User: The target is a histidine phosphatase family protein from Mycetocola: MQITLIRHGQTDWNHQRRLQGATDVPLNETGREQARTAGATLPRAFDVVTSSPLGRARETAALLATQLDLAVVGAYPAITERSFGEAEGKTGPEVMELWPDRNYPGQESEQDLIARALVGLDEIAAAHPGQRVLAVSHGALIRLLTEAVSGAGREPVANLEPVTFERVGQTWRVVETPAGSVDSALSA

The starting design is a 68-residue minibinder: SMTWKERQAALRKEVSEFVTAVRKIPQPDSEEMLSELDAVQALLDADTEAKVEEAFTAMTRIYEKHFM

Here is the predicted structure of the unmutated complex.
């Protein structure tokens, strides 16, 4: 059982370098083009598409599913972006001035985010046994989950960059995919 | 609708403001951020459309790395 998390397409707040979190900012046209291009170039190695319930993730999933000729199945609140609380909508300089220690009022802790992201993977796996799932999620969630599962630091996840997780007993591991390979069983 | 020169000027201003904020409010990652911002400034100083686009990408990555 494998789940590929993929970051939604660009929004205007991504372009403006503003924190989004739980704020439901829509895709911009660049983000829609990114999703169509990714759907046209991704390997035909998925059975279903799903997403977080945020509009930017749902629209990315719909665009990917159209290109891949797949169904969109459900939505999973547990893979919604990290909440940044009062920092949502602000730039780096603005948050440094307001909260120099980066403790944003109402911000979700990394531990809480990682815990619910793992619940999200378990929920998807239970609903889609033996399937290869493409799930649209968010930058901070994918990076922090990947770091927690792999035990190693990770660079920011680009829009439409995929990361594949494999179910191993009661846990997850990050799959290292050989260049050009679409056979996830061999990559395990 | 902005030309790449207008975007270059806007990003120079944004980088300058970011550097000022980092120097004014020291943080554990300040040295790393200043080094990364210097690299963005060098891309802007190359004064081509391709390098300005690379600078925008790098600036977004700095933001996502340090604030998300």
């Amino acid at each position: 059982m494998q789940i590929t998390l993929i970051r939604h397409g660009q929004t205007d707040w991504n372009h403006q370098r503003r924190l989004q979190g739980a704020t439901d900012v829509p895709l911009n046209e660049t983000g829609r083009e990114q999703a169509r291009t990714a759907g046209a170039t991704l390997p035909r190695a998925f059975d279903v598409v799903t997403s977080s319930p945020l509009g930017r993730a749902r629209e990315t999933a719909a665009l990917l599913a159209t290109q891949l000729d797949l169904a969109v199945v459900g939505a999973y609140p547990a893979i919604t972006e990290r909440s940044f609380g009062e920092a949502e909508g602000k730039t780096g300089p603005e948050v440094m001035e307001l909260w120099p220690d980066r403790n944003y009022p109402g911000q979700e802790s990394e531990q809480d985010l990682i815990a619910r992201a793992l619940v999200g993977l378990d929920e998807i796996a239970a609903a889609h046994p033996g399937q290869r799932v493409l799930a649209v999620s968010h930058g901070a969630l994918i990076r922090l989950l990947t770091e927690a599962v792999s035990g190693a630091g990770r660079e920011p996840v680009a829009n439409l960059e995929p990361v594949t997780f494999e179910r191993v007993g009661q846990t997850w591991r990050v799959v290292e995919t050989p260049a050009g390979s679409v056979d996830s069983a061999l990559s395990a | 609708s902005m030309t790449w020169k207008e975007r270059q000027a806007a990003l120079r201003k944004e980088v300058s403001e970011f550097v000022t904020a980092v120097r004014k409010i020291p943080q554990p990652d300040s040295e790393e951020m200043l080094s990364e911002l210097d690299a963005v400034q060098a891309l802007l100083d190359a004064d081509t459309e391709a390098k300005v686009e690379e600078a925008f990408t790098a600036m977004t990555r700095i933001y996502e790395k340090h604030f998300m």

How does it sit on the target?

Expert: The binder's first helix and the following loop lie along target Pro93, Met96, Glu97 and Pro100. Its third helix runs past target Arg17, and its tail reaches target Phe84 and Arg143. All structures and effects here are computed predictions, with no binding measurements behind them.

User: The first mutant changes binder Tyr63 to Arg and Lys65 to Met. Tyr63 lies against target residues 17 to 19 and 90 to 92, and Lys65 touches target Pro156. Is this an improvement?

Expert: No, a large predicted regression, so the starting design stays. The binder shifts, putting Arg63 beside target Arg143 and Met65 in the tyrosine's former site. Lost ring packing and charge repulsion may contribute, though the two substitutions cannot be separated.

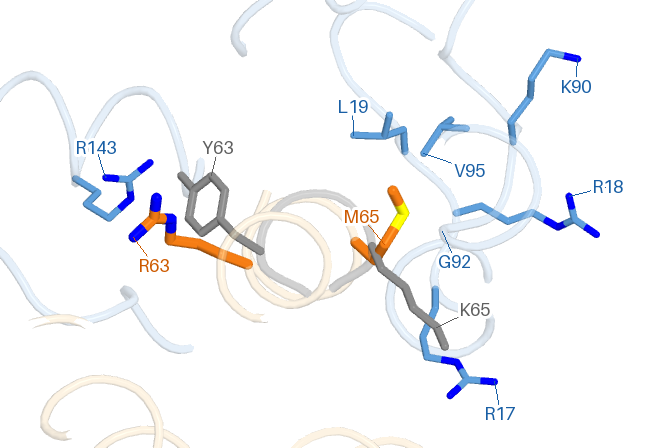
Tyr63 to Arg and Lys65 to Met near target Arg17 and Arg143, with the old binder overlaid on the new pose (old side chains gray, new orange, target blue). Dashes in these pictures mark polar contacts in a single prediction; only those that persist from model to model count as bonds in the text.

User: Binder Phe56 rests against target Arg17. Would Phe56 to Tyr disrupt binding?

Expert: Yes, predicted binding is badly disrupted. The tyrosine adds a hydrogen bond to Arg17, but the first helix loses contacts with target Pro93 and Glu97, and binder Glu32 and Glu36 approach the like-charged target Glu155. Accommodating the hydroxyl may displace the binder.

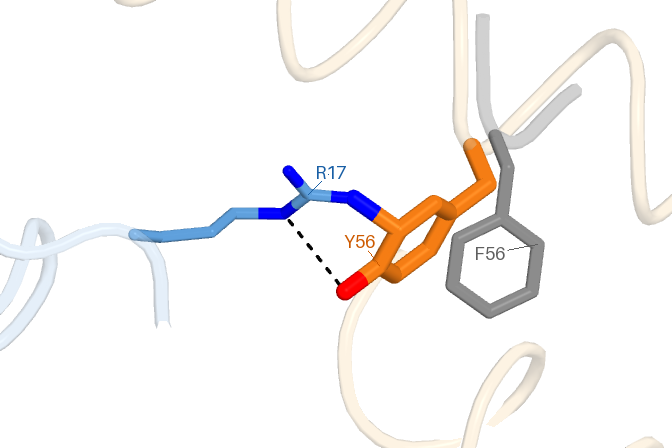
Phe56 to Tyr beside target Arg17, with the old binder overlaid on the new pose.

User: Ile25, in the binder's loop, touches target Met96, Glu97 and Pro100. Does Ile25 to Glu weaken the interaction?

Expert: Yes, it is predicted to weaken it severely. No reliable placement emerges, so the new contacts are unknown. A negative charge probably suits neither the nonpolar Met96 and Pro100 nor the acidic Glu97.

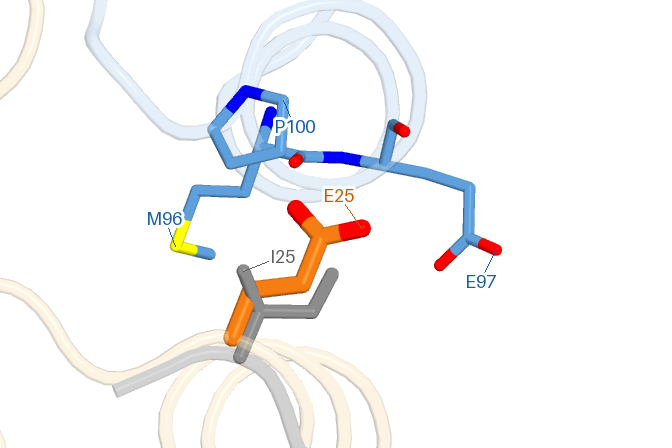
Ile25 to Glu, laid onto the earlier pose near target Met96, Glu97 and Pro100.

User: Binder Phe18 and Ala21 both touch target Pro93, and Phe18 also meets target Met96. Rate Phe18 to His with Ala21 to Ile.

Expert: Very harmful, the prediction suggests. Both positions leave Pro93: His18 meets target Gly92 and Met96, and Ile21 meets Met96. Binder Lys24 also loses its salt bridge to target Glu97. A more polar ring, a bulkier neighbor, or both may unseat the helix.

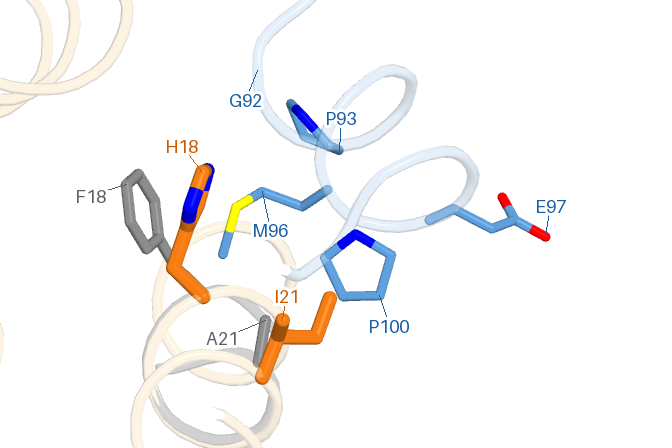
Phe18 to His and Ala21 to Ile near target Pro93 and Met96, with the old binder overlaid on the new pose.

User: Binder Asp29 pairs with target Arg102, while Ile25 covers the target's Met96 patch. Does Ile25 to Leu with Asp29 to Ile enhance binding?

Expert: No, it sharply reduces predicted binding. Leu25 keeps target Met96 and Pro100 but leaves Glu97, and Ile29 finds no lasting partner. Losing the salt bridge is a plausible cost, though leucine's different shape may also matter.

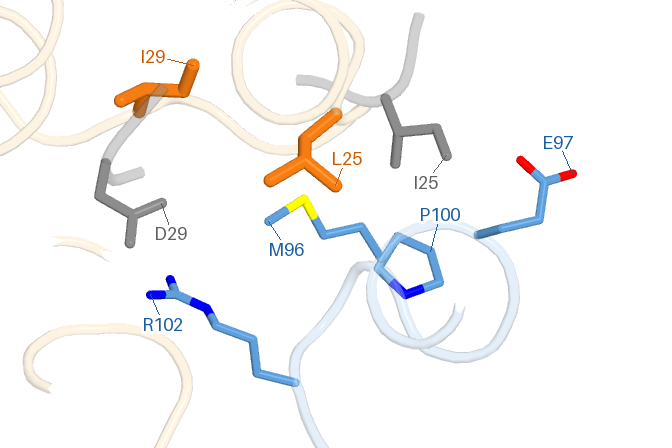
Ile25 to Leu and Asp29 to Ile near target Met96, Pro100 and Arg102.

User: Binder Met59 leans on target Arg17, and Ile25 sits by target Met96, Glu97 and Pro100. Does Ile25 to His with Met59 to Leu represent an improvement?

Expert: Yes, a predicted improvement, and both substitutions carry forward in the best design so far. His25 keeps those neighbors and hydrogen-bonds to Glu97, while Leu59 still touches Arg17. A ring that can both pack and donate a hydrogen bond may suit this mixed patch, but either substitution could be responsible.

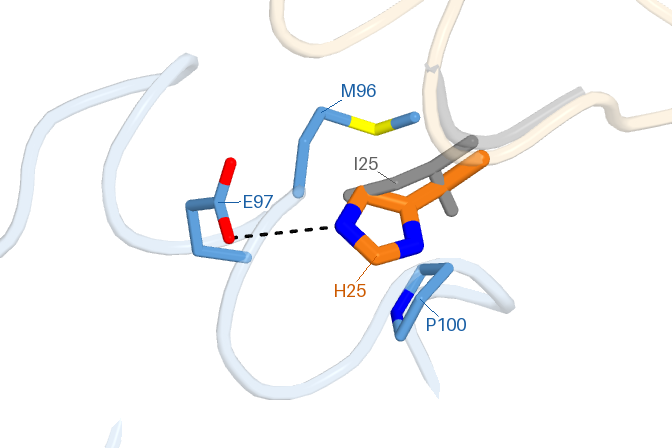
Ile25 to His against target Met96, Glu97 and Pro100.

User: Binder His25 now bonds to target Glu97, and Tyr63 to the backbone of target Leu19 and Lys90. Would His25 to Tyr with Tyr63 to Ile disrupt binding?

Expert: No, modelled binding looks undisturbed, though neither substitution is kept. Tyr25 covers the same patch without the hydrogen bond, and Ile63 touches only target Arg17. Those bonds may be dispensable, or renewed contacts from binder Phe18 and Val22 to target Met96 may compensate.

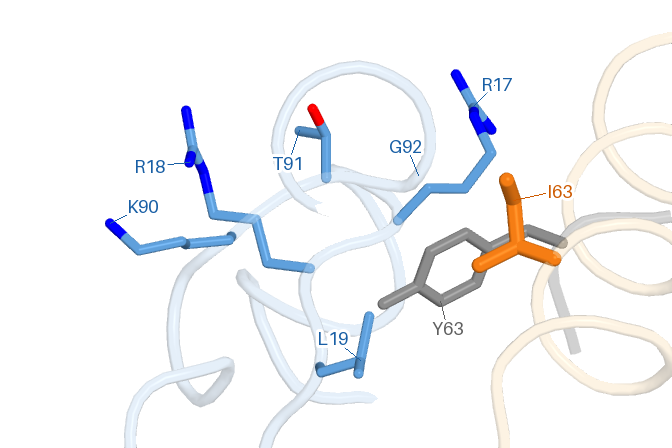
Tyr63 to Ile near target Arg17, Leu19 and Lys90.

User: Binder Asp29 still pairs with target Arg102, and Tyr63 sits between target Leu19 and Gly92. Does Asp29 to Gly with Tyr63 to Arg weaken the interaction?

Expert: Yes, the computed interaction is far weaker, and the binder cannot be placed with confidence. Glycine removes the acid that pairs with Arg102, while arginine brings positive charge toward target Arg17 and Arg18. Both Arg63 mutants fare badly, which casts suspicion on that charge without isolating it.

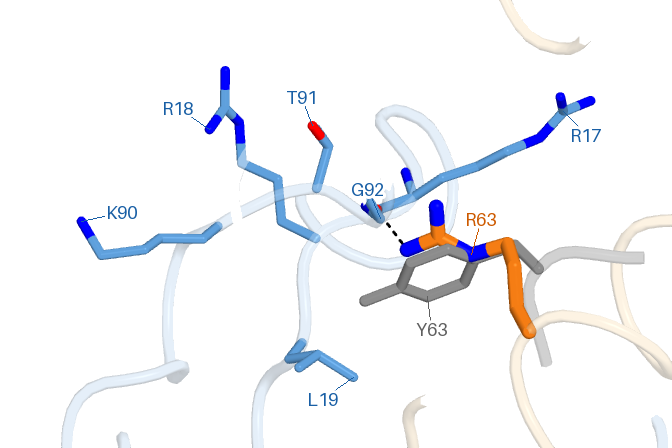
Tyr63 to Arg near target Arg17, Arg18 and Lys90.

User: Rate binder Tyr63 to Phe alone, given the tyrosine's hydrogen bonds to target Leu19 and Lys90.

Expert: Beneficial, most likely: predicted binding improves, and Phe63 joins the best design so far. The ring stays against target Arg17, Arg18, Leu19 and Gly92 without those bonds. Perhaps they never repay the cost of stripping water from the hydroxyl.

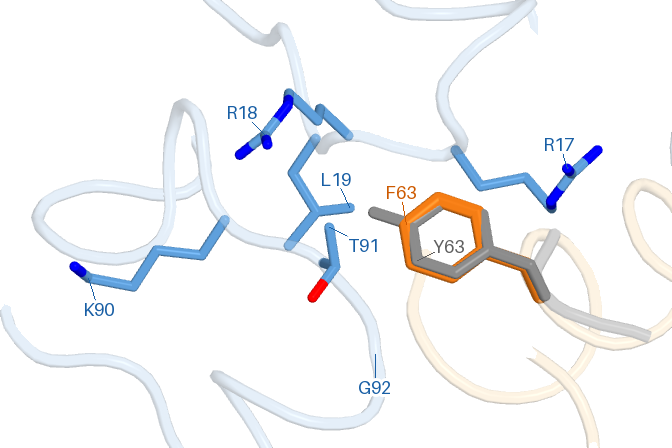
Tyr63 to Phe among target Arg17, Arg18, Leu19 and Gly92.

User: Binder Phe18 now touches target Gly92 and Pro93, and the backbone of His66 bonds to target Arg102. Does Phe18 to Leu with His66 to Arg enhance binding?

Expert: No, predicted binding is about the same, so the pair is set aside. Both new residues keep those contacts. Leucine probably supplies enough nonpolar surface, and a backbone bond need not depend on the side chain.

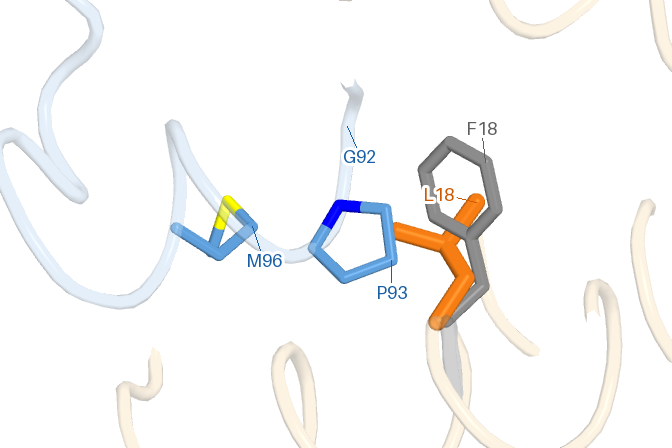
Phe18 to Leu near target Gly92, Pro93 and Met96.

User: Binder Thr60 hydrogen-bonds to target Arg17. Is Thr60 to Trp an improvement?

Expert: No, a predicted regression. Trp60 gives up that bond and reaches target Pro156, Val157 and Ala158. Binder Lys65 loses Pro156, and binder Glu64 loses its backbone bond to target Arg143, so the large ring may crowd out useful contacts.

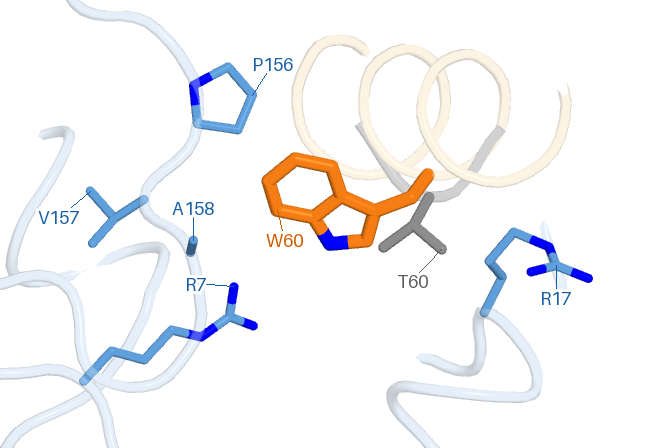
Thr60 to Trp near target Arg17, Pro156, Val157 and Ala158.

User: Binder Glu17 touches target Pro93, and Phe63 lies along target residues 17 to 19. Would Glu17 to Phe with Phe63 to Tyr disrupt binding?

Expert: Yes, binding is expected to suffer. Phe17 still touches Pro93, and Tyr63 regains a bond to target Leu19, but binder Ala21 loses target Met96. The result fits the earlier preference for Phe63, although the part Phe17 plays is unresolved.

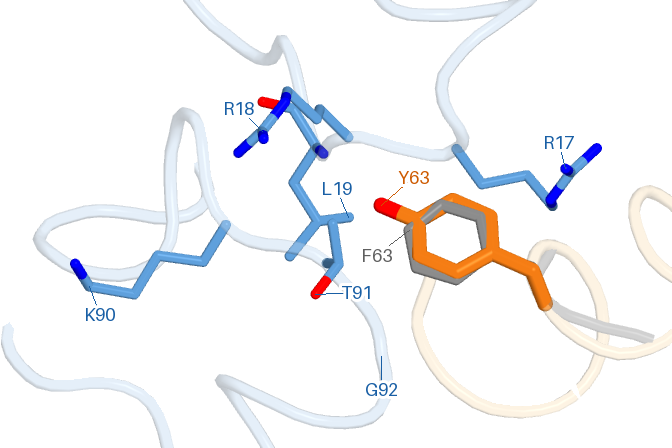
Phe63 to Tyr near target Arg17, Leu19 and Gly92.

User: Binder Phe67 nestles among target Gly92, Val95, Met96 and Arg102. Does Phe67 to Trp weaken the interaction?

Expert: No, the modelled interaction is essentially unaffected, and Phe67 stays. Tryptophan keeps the same neighbors and a backbone bond to target Tyr104. The site seems to accept a larger ring without rewarding it.

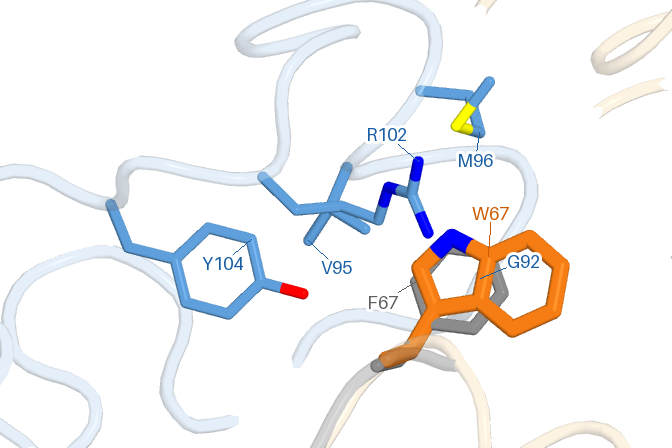
Phe67 to Trp among target Val95, Met96, Arg102 and Tyr104.

User: Binder His25 touches target Met96, Glu97 and Pro100, and Gln27 touches target Pro100 and Asp101. Rate His25 to Val with Gln27 to His.

Expert: Most likely neutral, by prediction, so neither is adopted. Val25 retains Met96 and Pro100, His27 moves to target Arg102, and binder Phe18 and Val22 pick up Met96. Histidine at 25 appears replaceable, at least in this pairing.

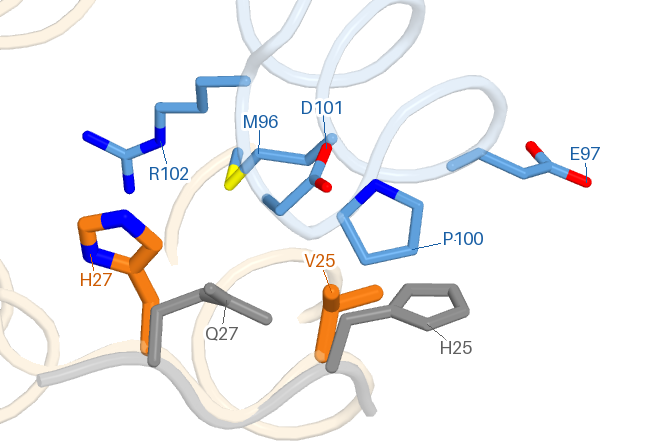
His25 to Val and Gln27 to His near target Met96, Pro100 and Arg102.

User: Binder Lys65 touches target Pro156, and its backbone bonds to target Arg143. Does Lys65 to Gln enhance binding?

Expert: No, computed binding is practically unaltered, and Lys65 remains. Glutamine preserves both contacts, suggesting that neither needs the positive charge.

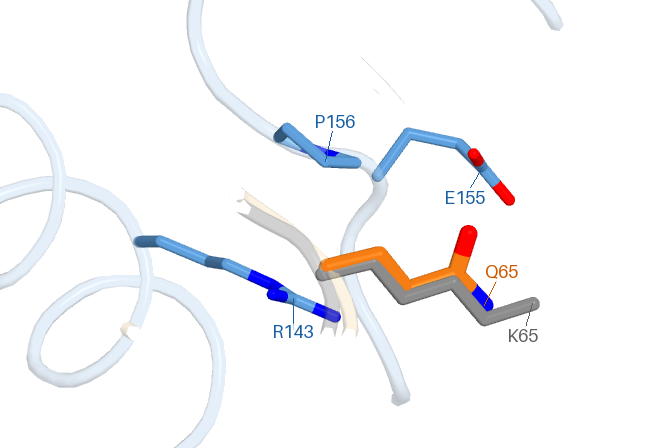
Lys65 to Gln near target Arg143, Glu155 and Pro156.

User: Binder Glu14 forms a salt bridge with target Arg17, and Ala21 touches target Pro93 and Met96. Is Glu14 to Asp with Ala21 to Val an improvement?

Expert: No, predicted binding is neither better nor worse, and the pair is dropped. Asp14 keeps the bridge and Val21 adds target Glu97, but binder Phe56 and Thr60 lose contacts with Arg17. Gains and losses may cancel.

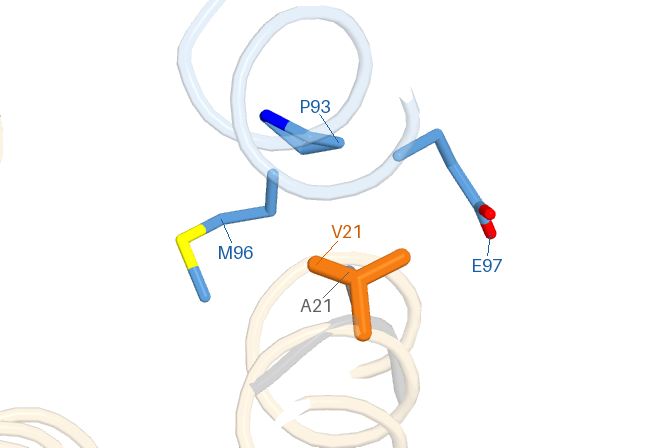
Ala21 to Val near target Pro93, Met96 and Glu97.

User: Binder Lys24 lies against target Glu97 in a salt bridge. Does Lys24 to Arg weaken the interaction?

Expert: No, the predicted interaction hardly changes, and Lys24 stays. Arginine keeps the bridge, so either positive side chain seems adequate.

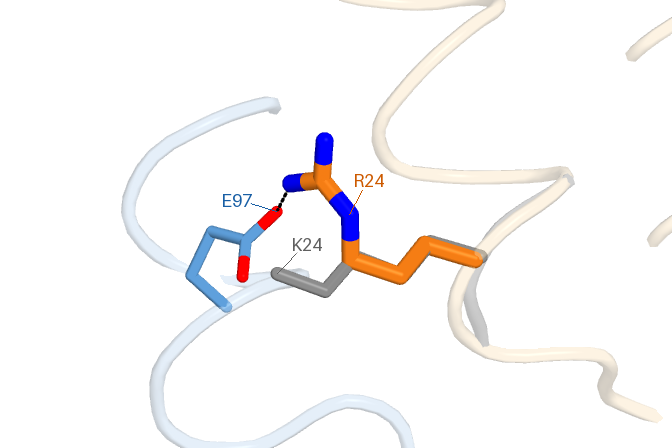
Lys24 to Arg beside target Glu97.

User: Which design is best overall?

Expert: The one carrying Ile25 to His, Met59 to Leu and Tyr63 to Phe, which has a confidently modelled interface and is predicted to bind far better than the start: SMTWKERQAALRKEVSEFVTAVRKHPQPDSEEMLSELDAVQALLDADTEAKVEEAFTALTRIFEKHFM

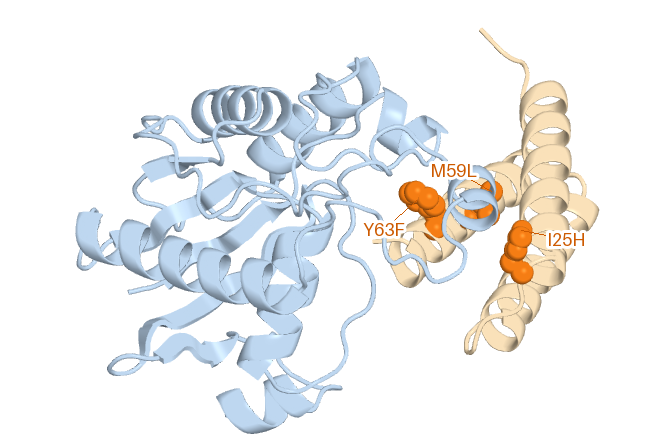
The whole final complex, with the target pale blue, the binder pale orange and the side chains that differ from the start as orange spheres.

User: What does this target want from a binder?

Expert: The predictions favor nonpolar packing bordered by complementary charges. On the binder's third helix, that means Phe over Tyr at 56 and 63, an aromatic ring at 67, and Thr over bulky Trp at 60. Along the target's Pro93 and Met96, they favor Phe or Leu at binder position 18 and a compact Ala or Val at 21. Position 25 seems to want an uncharged side chain that packs, with His doing well when accompanied by Leu59.

The favored designs keep acids at binder 14 and 29 facing target Arg17 and Arg102, and a base at 24 facing target Glu97. Binder Glu64 and Met68 also reach the target, though no substitution tests them, while 65 and 66 tolerate the changes tried. The predictions argue against Glu at 25 and, less directly, against Arg at 63 or removing Asp29. They also caution against adding a hydroxyl merely to gain a hydrogen bond, since at both 56 and 63 the plain ring does better.